# Reading a Protein Interface, One Mutant at a Time

The target is a putative transcriptional regulator from Nitrososphaerota, and the sequence shown may be one domain of it: MNRKERRGKLEIYYDVLTAIKNESTNIGVIKPTRLQYGSNLSYDKLTNYLHDLKQKEMVMKNGGIKILERGREFMEEYCNIRKQIKKLGLEFT

The binder is a small designed protein, and this starting version serves as the first current lead: NKKEENRKKYEALKKIIKSLEKNAKRIPSDLLIELAFELYNLFKDEGILTDEMSKEIRKLIKEIPEKIEKEEKQ

A model of the two together, with the target as the first chain:
């Protein structure tokens, strides 16, 4: 079975945050369509996930989308855990 | 020896879950709990965990909110 067809919620959070990080190197406002492409999400789903991340204080939308410390901490911890389980011969689907 | 390998992986899982408790104040606790359950399900689906191991891991995960709350009040 191909488990990569449906990402879990936490992987999607990570991918959205990564997309924001990658677009933050550009001057100007981060466009939603760039985030959709980077996270492989429909507009409606991206909007819902951004709302979730804002509610969790992992991003902010004050003049633009920015990753907050709690978001960076999540990205670091998620990445670290994936490395640890990979050393055990395991991987999230 | 498969049983010994699974024992080592189970011990590693326990350490990872306990490290999540340590990072609770930096990450939303509901995400930590959800991540712990995703880890649990991964190890369970891979056939690593005995019924007793599964029971212990679920207990550790359920204790995360209580330990986080106590530490924040200290």
């Amino acid at each position: 079975m191909n488990r990569k067809e449906r990402r879990g919620k936490l992987e999607i959070y990570y991918d959205v945050l990564t997309a924001i990080k990658n677009e933050s190197t550009n001057i100007g406002v981060i466009k939603p369509t760039r985030l959709q492409y980077g996270s492989n999400l429909s507009y409606d789903k991206l909007t819902n996930y951004l709302h979730d991340l804002k509610q969790k204080e992992m991003v902010m939308k004050n003049g633009g989308i920015k990753i907050l410390e709690r978001g960076r901490e999540f990205m670091e911890e998620y990445c670290n855990i994936r490395k640890q389980i990979k050393k055990l011969g395991l991987e999230f689907t | 020896n498969k049983k010994e390998e699974n024992r080592k992986k189970y011990e590693a899982l326990k350490k990872i879950i306990k490290s999540l408790e340590k990072n609770a104040k930096r990450i939303p606790s509901d995400l930590l709990i959800e991540l712990a359950f995703e880890l649990y399900n991964l190890f369970k689906d891979e056939g690593i965990l005995t019924d007793e191991m599964s029971k212990e891991i679920r207990k550790l995960i359920k204790e995360i909110p209580e330990k986080i709350e106590k530490e924040e009040k200290q």

The structures and the outcomes below are all computed by a structural model; they are likely, but nobody has verified them by experiment.

## K9I, N23E, E38L, F43I

The first mutant changes K9 and N23 on the binder's helix 1, and E38 and F43 on helix 2. Does it bind the target better or worse than the current lead?

Far worse, by prediction. In the lead, N23 makes an H-bond to the target's E77. E23 still lies against E77, but now two negative charges sit close together, which probably works against binding. On helix 2, F43 touches the target's L88 and L90, while the smaller I43 keeps only L90. L38 holds on to the target's L10 but loses F92. I9 gains a firmer contact with L88, which evidently doesn't make up for the rest. The current lead stays as it is.

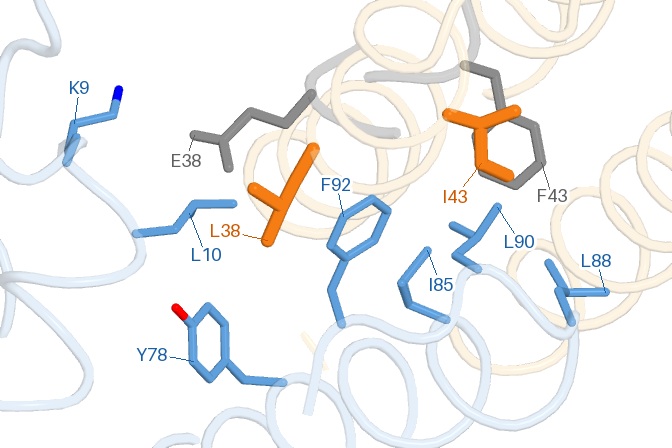
E38L and F43I beside the target's L10, L88, L90 and F92, with the old side chains in gray, the new ones in orange and the target's residues in blue. Throughout, dashed lines are the polar contacts of just the one model drawn; the text goes by what most predictions agree on, which may be fewer bonds.

## K18R, N23K, A24V, L32I

Three of these mutations are on helix 1 and one, L32I, is on helix 2. Would this mutant be preferred over the current lead for engaging the target?

Yes, it is predicted to bind better, and it becomes the current lead. Only position 23 touches the target, before or after. N23 has its H-bond to the target's E77; K23 forms a salt bridge with the same residue. A positive side chain facing a negative one is a likely reason for the gain, though the four mutations arrive together and the other three could contribute indirectly. Nearby, the binder's K9 also picks up an H-bond to the backbone of the target's L88.

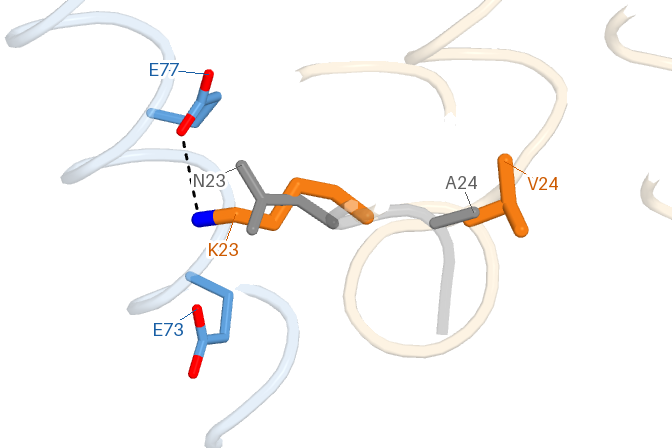
N23K and A24V near the target's E73 and E77.

## I16F, L20G, E38N, F43L

Here I16 and L20 change on helix 1, and E38 and F43 on helix 2. True or false: with these mutations, the binder no longer binds the target as well as the current lead?

True; the model expects much weaker binding. L20 rests on the target's E77 and I81, and G20 reaches neither. Glycine has no side chain to offer, so a gap here is a plausible part of the problem. F16 keeps I81 but gives up Q84. L43 makes only slight contact with L90, where F43 also covers I85 and L88. N38 trades the target's L10 for F92. The lead is unchanged, and the four effects can't be separated.

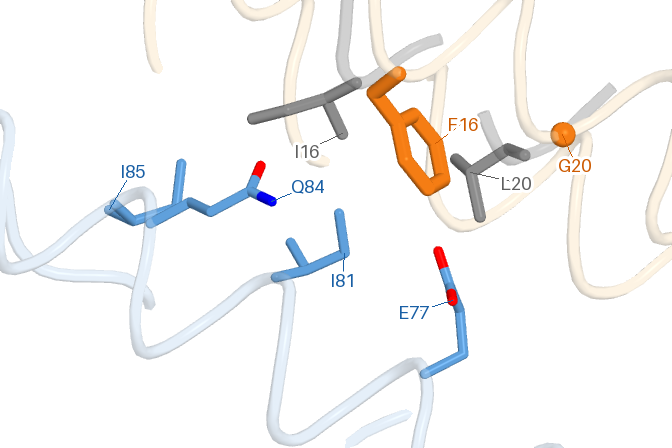
I16F and L20G beside the target's E77, I81, Q84 and I85.

## I27H, L31F, E34N

I27 sits in the loop between the first two helices, while L31 and E34 are on helix 2. Is this mutant a better or a worse binder than the current lead?

Worse, and by a large predicted margin, so the lead stays. I27 lies against the target's E73, F74 and E77; H27 keeps the two acids but loses F74. Histidine is more polar than isoleucine, which may suit that greasy neighbor less well. F31 touches the same five target residues as L31 did. N34 keeps the target's L10 but loses the salt bridge that E34 makes with the target's K9. Which change costs most is unclear.

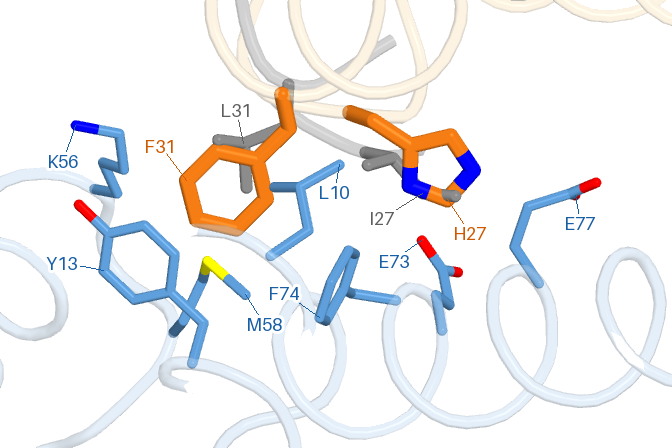
I27H and L31F among the target's L10, Y13, K56, M58, E73, F74 and E77.

## E38P, L39P, L42M

All three mutations fall on helix 2, and two of them introduce proline. Would this mutant be preferred over the current lead?

No, the lead is predicted to bind far better and is kept. P39 keeps the target's F92 but loses I81, and P38 swaps L10 for F92. M42, by contrast, gains ground: it touches I85 and L90 as well as the E91 and F92 that L42 already reaches. Extra contacts at one position don't rescue the mutant. Proline fits poorly in the middle of a helix, so two in a row probably disturb the very segment that carries these side chains.

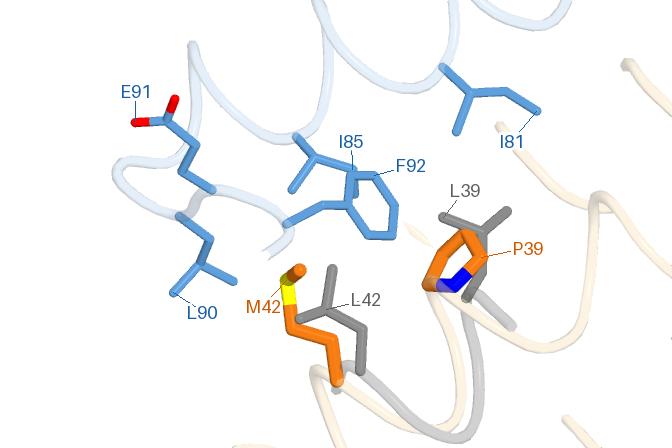
L39P and L42M beside the target's I81, I85, L90, E91 and F92.

## K8I, R26K, K73A

K8 and R26 are on helix 1, and K73 is far along on helix 3. True or false: with these mutations, the binder no longer binds the target as well as the current lead?

False; binding is predicted to be about equal, and the lead is kept. Positions 8 and 73 don't steadily touch the target in either version. R26 has a salt bridge with the target's E73, while K26 only rests against that residue. The model also loses K23's salt bridge with E77 and K9's H-bond to the backbone of L88. The contacts alone would suggest a weaker binder, so they don't explain this tie.

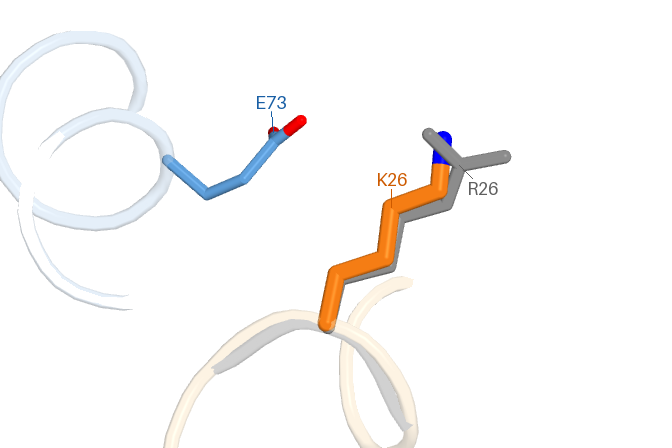
R26K next to the target's E73.

## R26E, L42Q, F43M

This mutant reverses the charge at position 26 on helix 1 and changes two neighbors, L42 and F43, on helix 2. Does it bind better or worse than the current lead?

Far worse, according to the prediction, and the lead stands. R26 pairs with the target's E73, whereas E26 puts a second negative charge beside it, a likely source of repulsion. Q42 gains an H-bond to the backbone of the target's E91 and keeps F92. M43 holds L90 but lets go of I85 and L88, both of which F43 covers. The mutations come as a set, so the blame can't be divided among them.

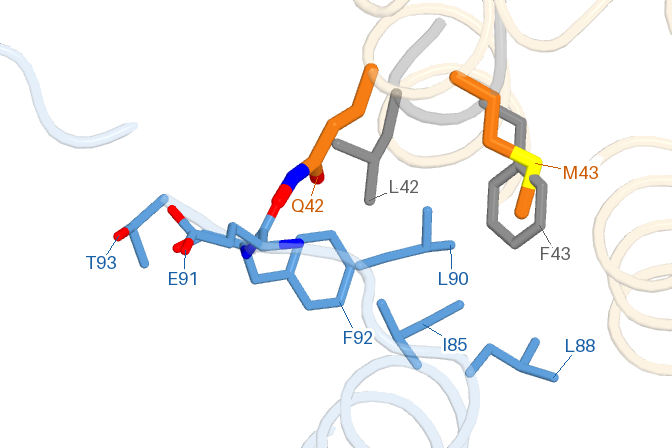
L42Q and F43M beside the target's I85, L88, L90, E91, F92 and T93.

## K23M, P28A, E38M

K23 is on helix 1, P28 in the loop that follows, and E38 on helix 2. Would this mutant be preferred over the current lead for engaging the target?

No; the lead is the much stronger binder in the prediction, and it remains. K23 has a salt bridge with the target's E77, and M23 only grazes E73 and E77. Methionine carries no charge to pair with those acids, which probably hurts. A28 is smaller than P28, loses M58 and has only slight contact with R70. M38 actually gains F92 while keeping L10, so a greasier contact there isn't enough to save the set.

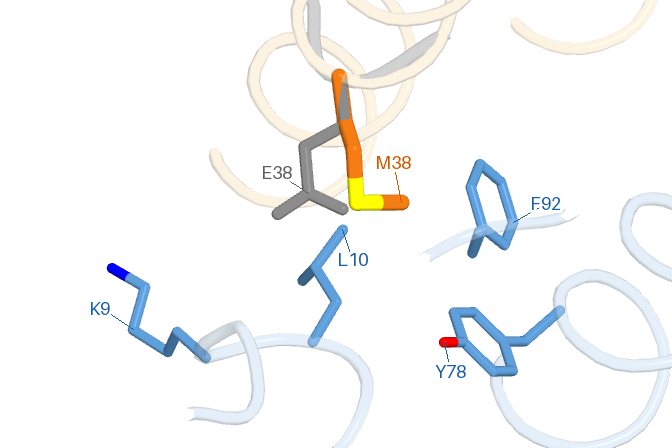
E38M near the target's K9, L10, Y78 and F92.

## R18K, K23N, I32L

These mutations restore three of the starting residues, at positions 18 and 23 on helix 1 and 32 on helix 2, and leave V24 in place. True or false: the binder no longer binds the target as well as the current lead?

True, it is predicted to bind less well, so the lead keeps its place. Positions 18 and 32 have no steady contact with the target either way. At position 23, the salt bridge with the target's E77 goes back to being an H-bond. Asparagine is polar but uncharged, so it probably answers that acid less fully than lysine does. The result also suggests that V24 alone doesn't account for the lead's advantage over the starting binder.

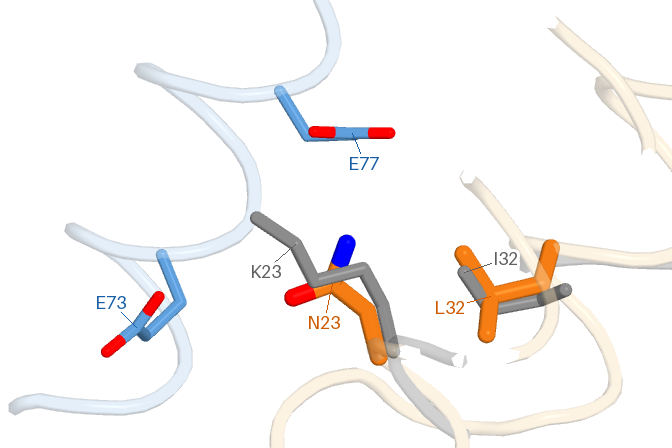
K23N and I32L, with the target's E73 and E77.

## L20V, R26M, D30I, E46I

L20 and R26 are on helix 1; D30 and E46 are on helix 2. Is this mutant better or worse than the current lead?

Worse, with a large predicted drop, and the lead is retained. D30 forms a salt bridge with the target's K56, which I30 hardly touches. An uncharged side chain can't replace that pairing, a reasonable guess at part of the loss. M26 still lies on E73 but without R26's salt bridge, and the shorter V20 keeps I81 while losing E77. I46 stays on L90, just as E46 does. With four mutations together, no single one can be held responsible.

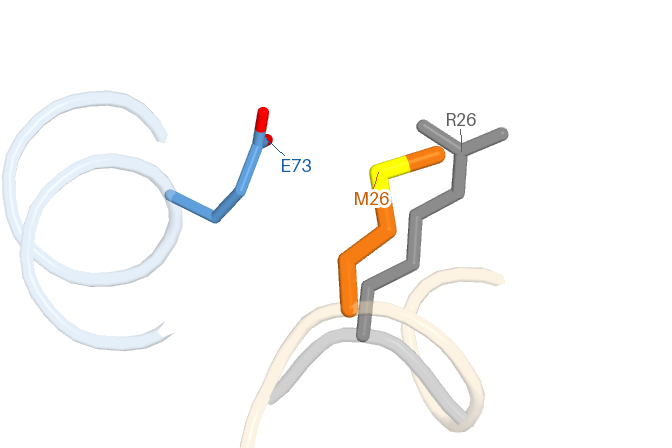
R26M next to the target's E73.

## K9D, L31M, L39V, F43M

K9 is on helix 1, and the other three positions are spread along helix 2. Would this mutant be preferred over the current lead?

No, the lead is predicted to bind better, and it carries on. The binder's K9 lies on the target's L88 and has an H-bond to its backbone; D9, shorter and oppositely charged, makes only faint contact with L88 and L90. M43 has no steady contact at all, where F43 covers I85, L88 and L90. Losing that large aromatic surface is a likely cost. V39 keeps F92 but not I81, while M31 touches everything L31 does.

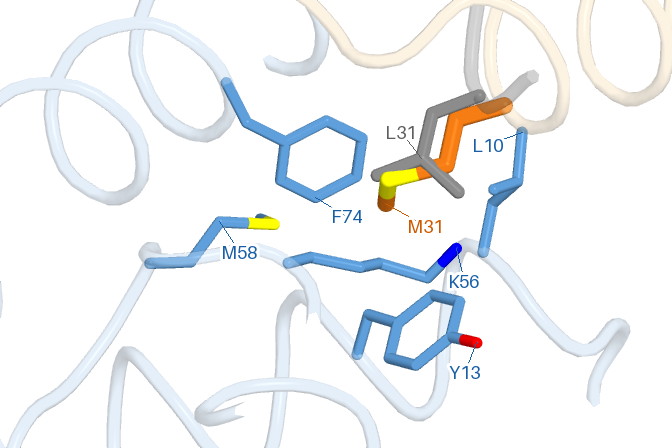
L31M among the target's L10, Y13, K56, M58 and F74.

## P28D, L35E, L42M, I48L

P28 and I48 are in loops at either end of helix 2, and L35 and L42 are on the helix itself. True or false: with these mutations, the binder no longer binds the target as well as the current lead?

True; the predicted loss is large, and the lead stays. L35 sits among the target's L10, Y78, I81 and F92. E35 keeps L10 and gains an H-bond to Y78, but a charged side chain is probably a poor match for such a greasy pocket. D28 finds a salt bridge with K56, M42 moves over to M1, and L48 loses L90. The whole binder also shifts in the model, which makes individual blame harder still to assign.

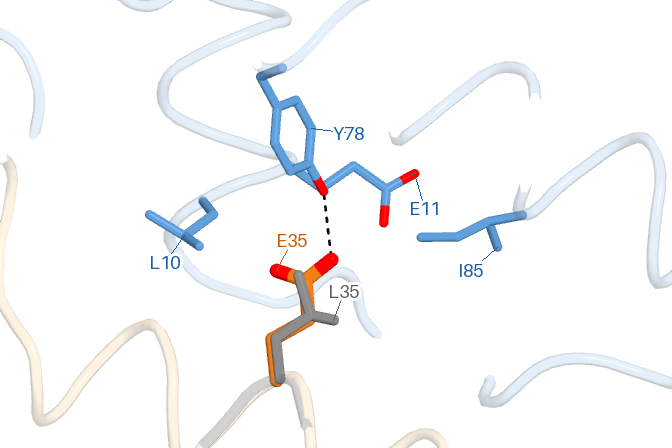
L35E near the target's L10, E11, Y78 and I85, with the old binder laid onto the new pose.

## E34Q, L35F, N41K

All three mutations are on helix 2. Does this mutant bind the target better or worse than the current lead?

Better, the model predicts, and it becomes the current lead. F35 keeps all four contacts of L35, with the target's L10, Y78, I81 and F92, and adds F74 and E77. A larger, aromatic side chain probably fills this greasy site more completely. Q34 gives up the salt bridge with the target's K9 but still rests on K9 and L10. K41 doesn't steadily touch the target, and neither does N41. The gain belongs to the set, although F35 shows the clearest new contacts.

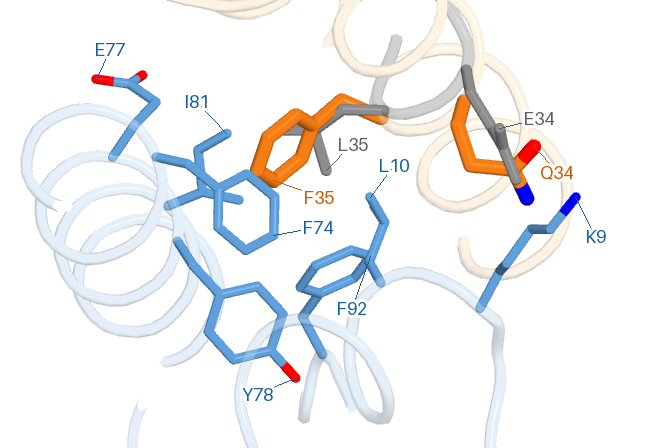
E34Q and L35F among the target's K9, L10, F74, E77, Y78, I81 and F92.

## R26I, P28A, L31A, L39S

This mutant alters the end of helix 1, the loop after it, and two positions on helix 2. Would it be preferred over the current lead for engaging the target?

No; the lead is predicted to be far superior and is kept. L31 lies against the target's Y13, K56, M58 and F74, while A31 loses all four and turns up against K9 and L10 instead. Small side chains likely leave this surface poorly covered: A28 and S39 also make only slight contacts where P28 and L39 make firm ones. I26 loses the salt bridge with E73 and rests on R70.

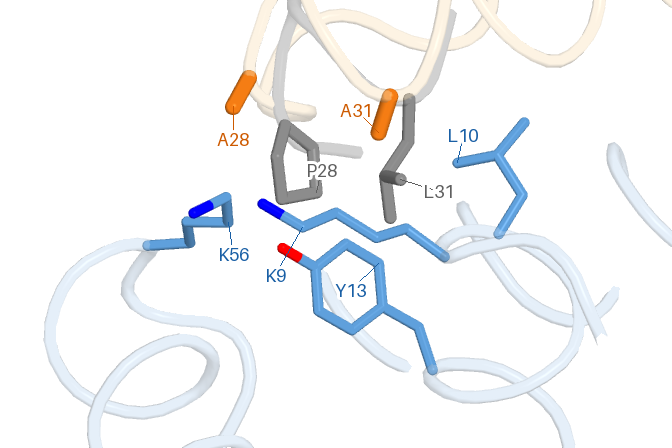
P28A and L31A near the target's K9, L10, Y13 and K56, with the old binder laid onto the new pose.

## K23R, D30Q, L31F

K23 is on helix 1, and D30 and L31 open helix 2. True or false: with these mutations, the binder no longer binds the target as well as the current lead?

True, it is expected to bind less well, so the lead is unchanged. R23 keeps the salt bridge with the target's E77, and F31 keeps L31's contacts while adding L10. Q30 still touches K56 but no longer has D30's salt bridge with it; glutamine is uncharged, which may explain some of the loss. Elsewhere, F35 loses F92 and L20 loses E77. The three mutations aren't tested apart.

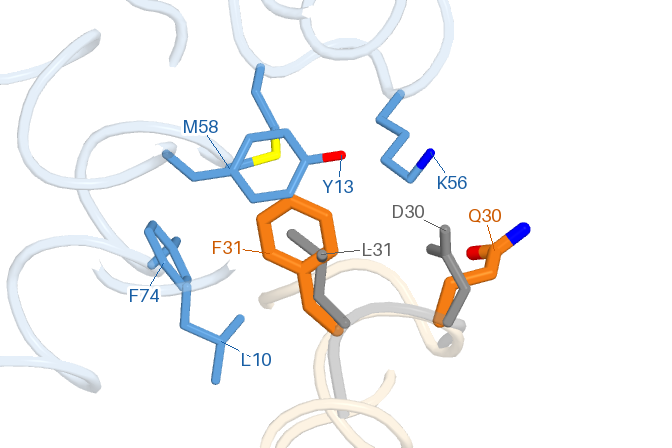
D30Q and L31F among the target's L10, Y13, K56, M58 and F74.

## R26S, K67A, E71V

R26 is near the end of helix 1; K67 and E71 are on helix 3. Is this mutant better or worse than the current lead?

Neither; predicted binding looks about equal, and the lead is kept. S26 loses R26's salt bridge with the target's E73 but still rests against that residue. Positions 67 and 71 have no steady contact with the target before or after. The charge pair at E73 therefore seems to matter little here, unless the changes on helix 3 quietly offset its loss.

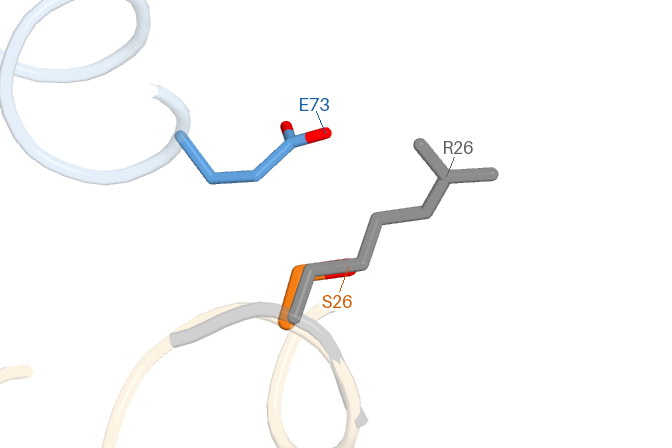
R26S next to the target's E73.

## R26D, P28Q, L39V, I48M

Two loop positions, 28 and 48, change along with R26 on helix 1 and L39 on helix 2. Would this mutant be preferred over the current lead?

No, the lead is predicted to bind far better, and it stays. D26 brings a negative charge up to the target's E73, and that likely repels. Q28 keeps K56 but loses M58 and R70. V39, smaller than L39, holds I85 and drops I81 and F92. M48 remains on L90, as I48 does. K23's salt bridge with E77 also disappears, so several losses coincide.

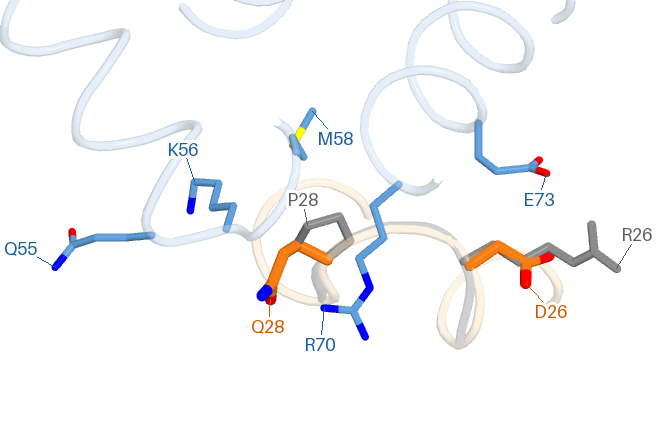
R26D and P28Q beside the target's Q55, K56, M58, R70 and E73.

## I16M, L20F, L31I, E46L

Every replacement here is itself hydrophobic: two on helix 1 and two on helix 2. True or false: with these mutations, the binder no longer binds the target as well as the current lead?

True, and the predicted loss is large; the lead holds. Yet M16, I31 and L46 touch the same target residues as the side chains they replace. F20 keeps I81 and loses E77, K9 loses its H-bond to the backbone of L88, and F35 loses F92. These changes seem modest beside the size of the drop, so the contacts don't fully explain it.

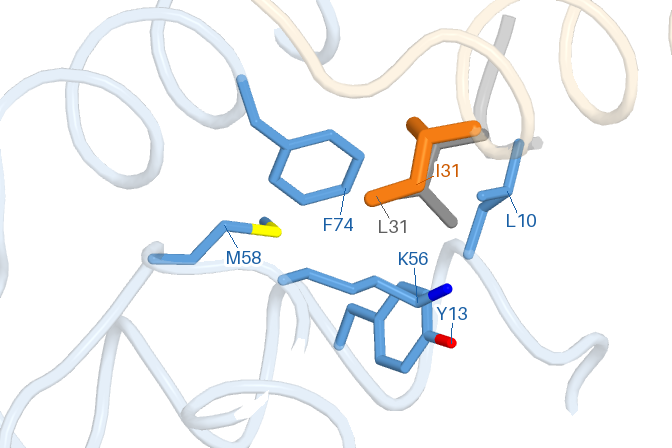
L31I among the target's L10, Y13, K56, M58 and F74.

## K9F, D30M, E46I, I48R

K9 is on helix 1, D30 and E46 are on helix 2, and I48 is in the loop beyond. Does this mutant bind better or worse than the current lead?

Far worse, by prediction, and the lead is kept. F9 stays on the target's L88 and adds L90, but loses the H-bond to L88's backbone. M30 scarcely meets K56, so D30's salt bridge is gone. R48 loses I48's contact with L90, perhaps because a charged side chain suits that greasy spot badly. I46 still rests on L90. Again, the set can't be split.

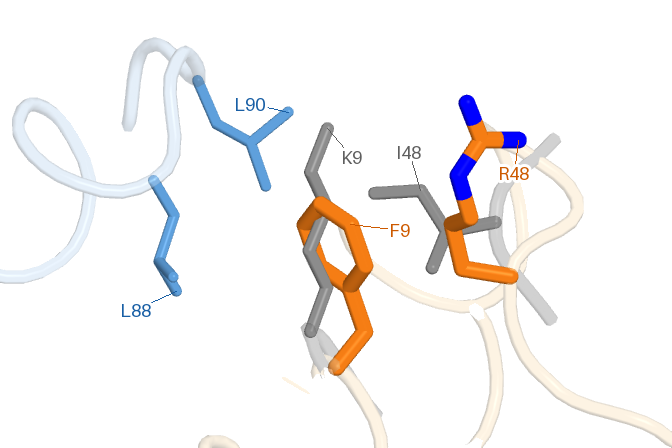
K9F and I48R beside the target's L88 and L90.

## The design that remains

The best design overall is the E34Q, L35F, N41K mutant, which also carries K18R, N23K, A24V and L32I. It is predicted to bind far better than the starting binder: NKKEENRKKYEALKKIIRSLEKKVKRIPSDLIIQFAFELYKLFKDEGILTDEMSKEIRKLIKEIPEKIEKEEKQ

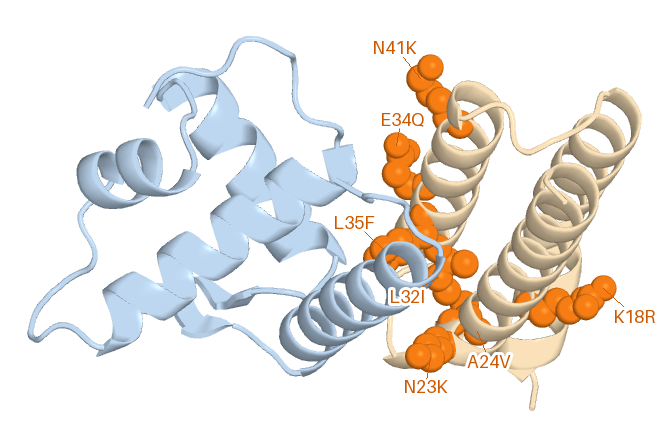
The whole final complex, with the target in pale blue, the binder in pale orange and the side chains that differ from the start as orange spheres.

## What this target wants from a binder

The predictions favor a greasy core flanked by matched charges. At the center, position 35 does best with a large aromatic: the set with F35 improves on leucine, and the set with glutamate fails. Around it, I16, L20, L31, L39, L42 and F43 cover the target's hydrophobic residues. No set that replaces any of them does better, even with another hydrophobic side chain, so shape seems to matter as well as greasiness. I27, P28 and I48 extend this surface from the loops, and changes there also come only in losing sets.

At the edges, charge is the guide. Position 23 favors a positive side chain facing the target's E77, and lysine has the best support. D30 suits the target's K56, and every set that removes its charge loses ground. The binder's K9 is best left alone, as is E38, which in the final model makes H-bonds to the backbone of the target's K9 and L10. Position 34 tolerates the loss of its charge when glutamine replaces glutamate. Position 26 is more forgiving: lysine and serine appear in sets that tie, but acids there face E73 and appear only in sets that do far worse.

What to avoid, then, is negative charge near E73 and E77, proline within helix 2, and small or charged side chains in the greasy core. Most of these mutations were tested in groups, so each lesson is a lead to test singly, not a settled rule.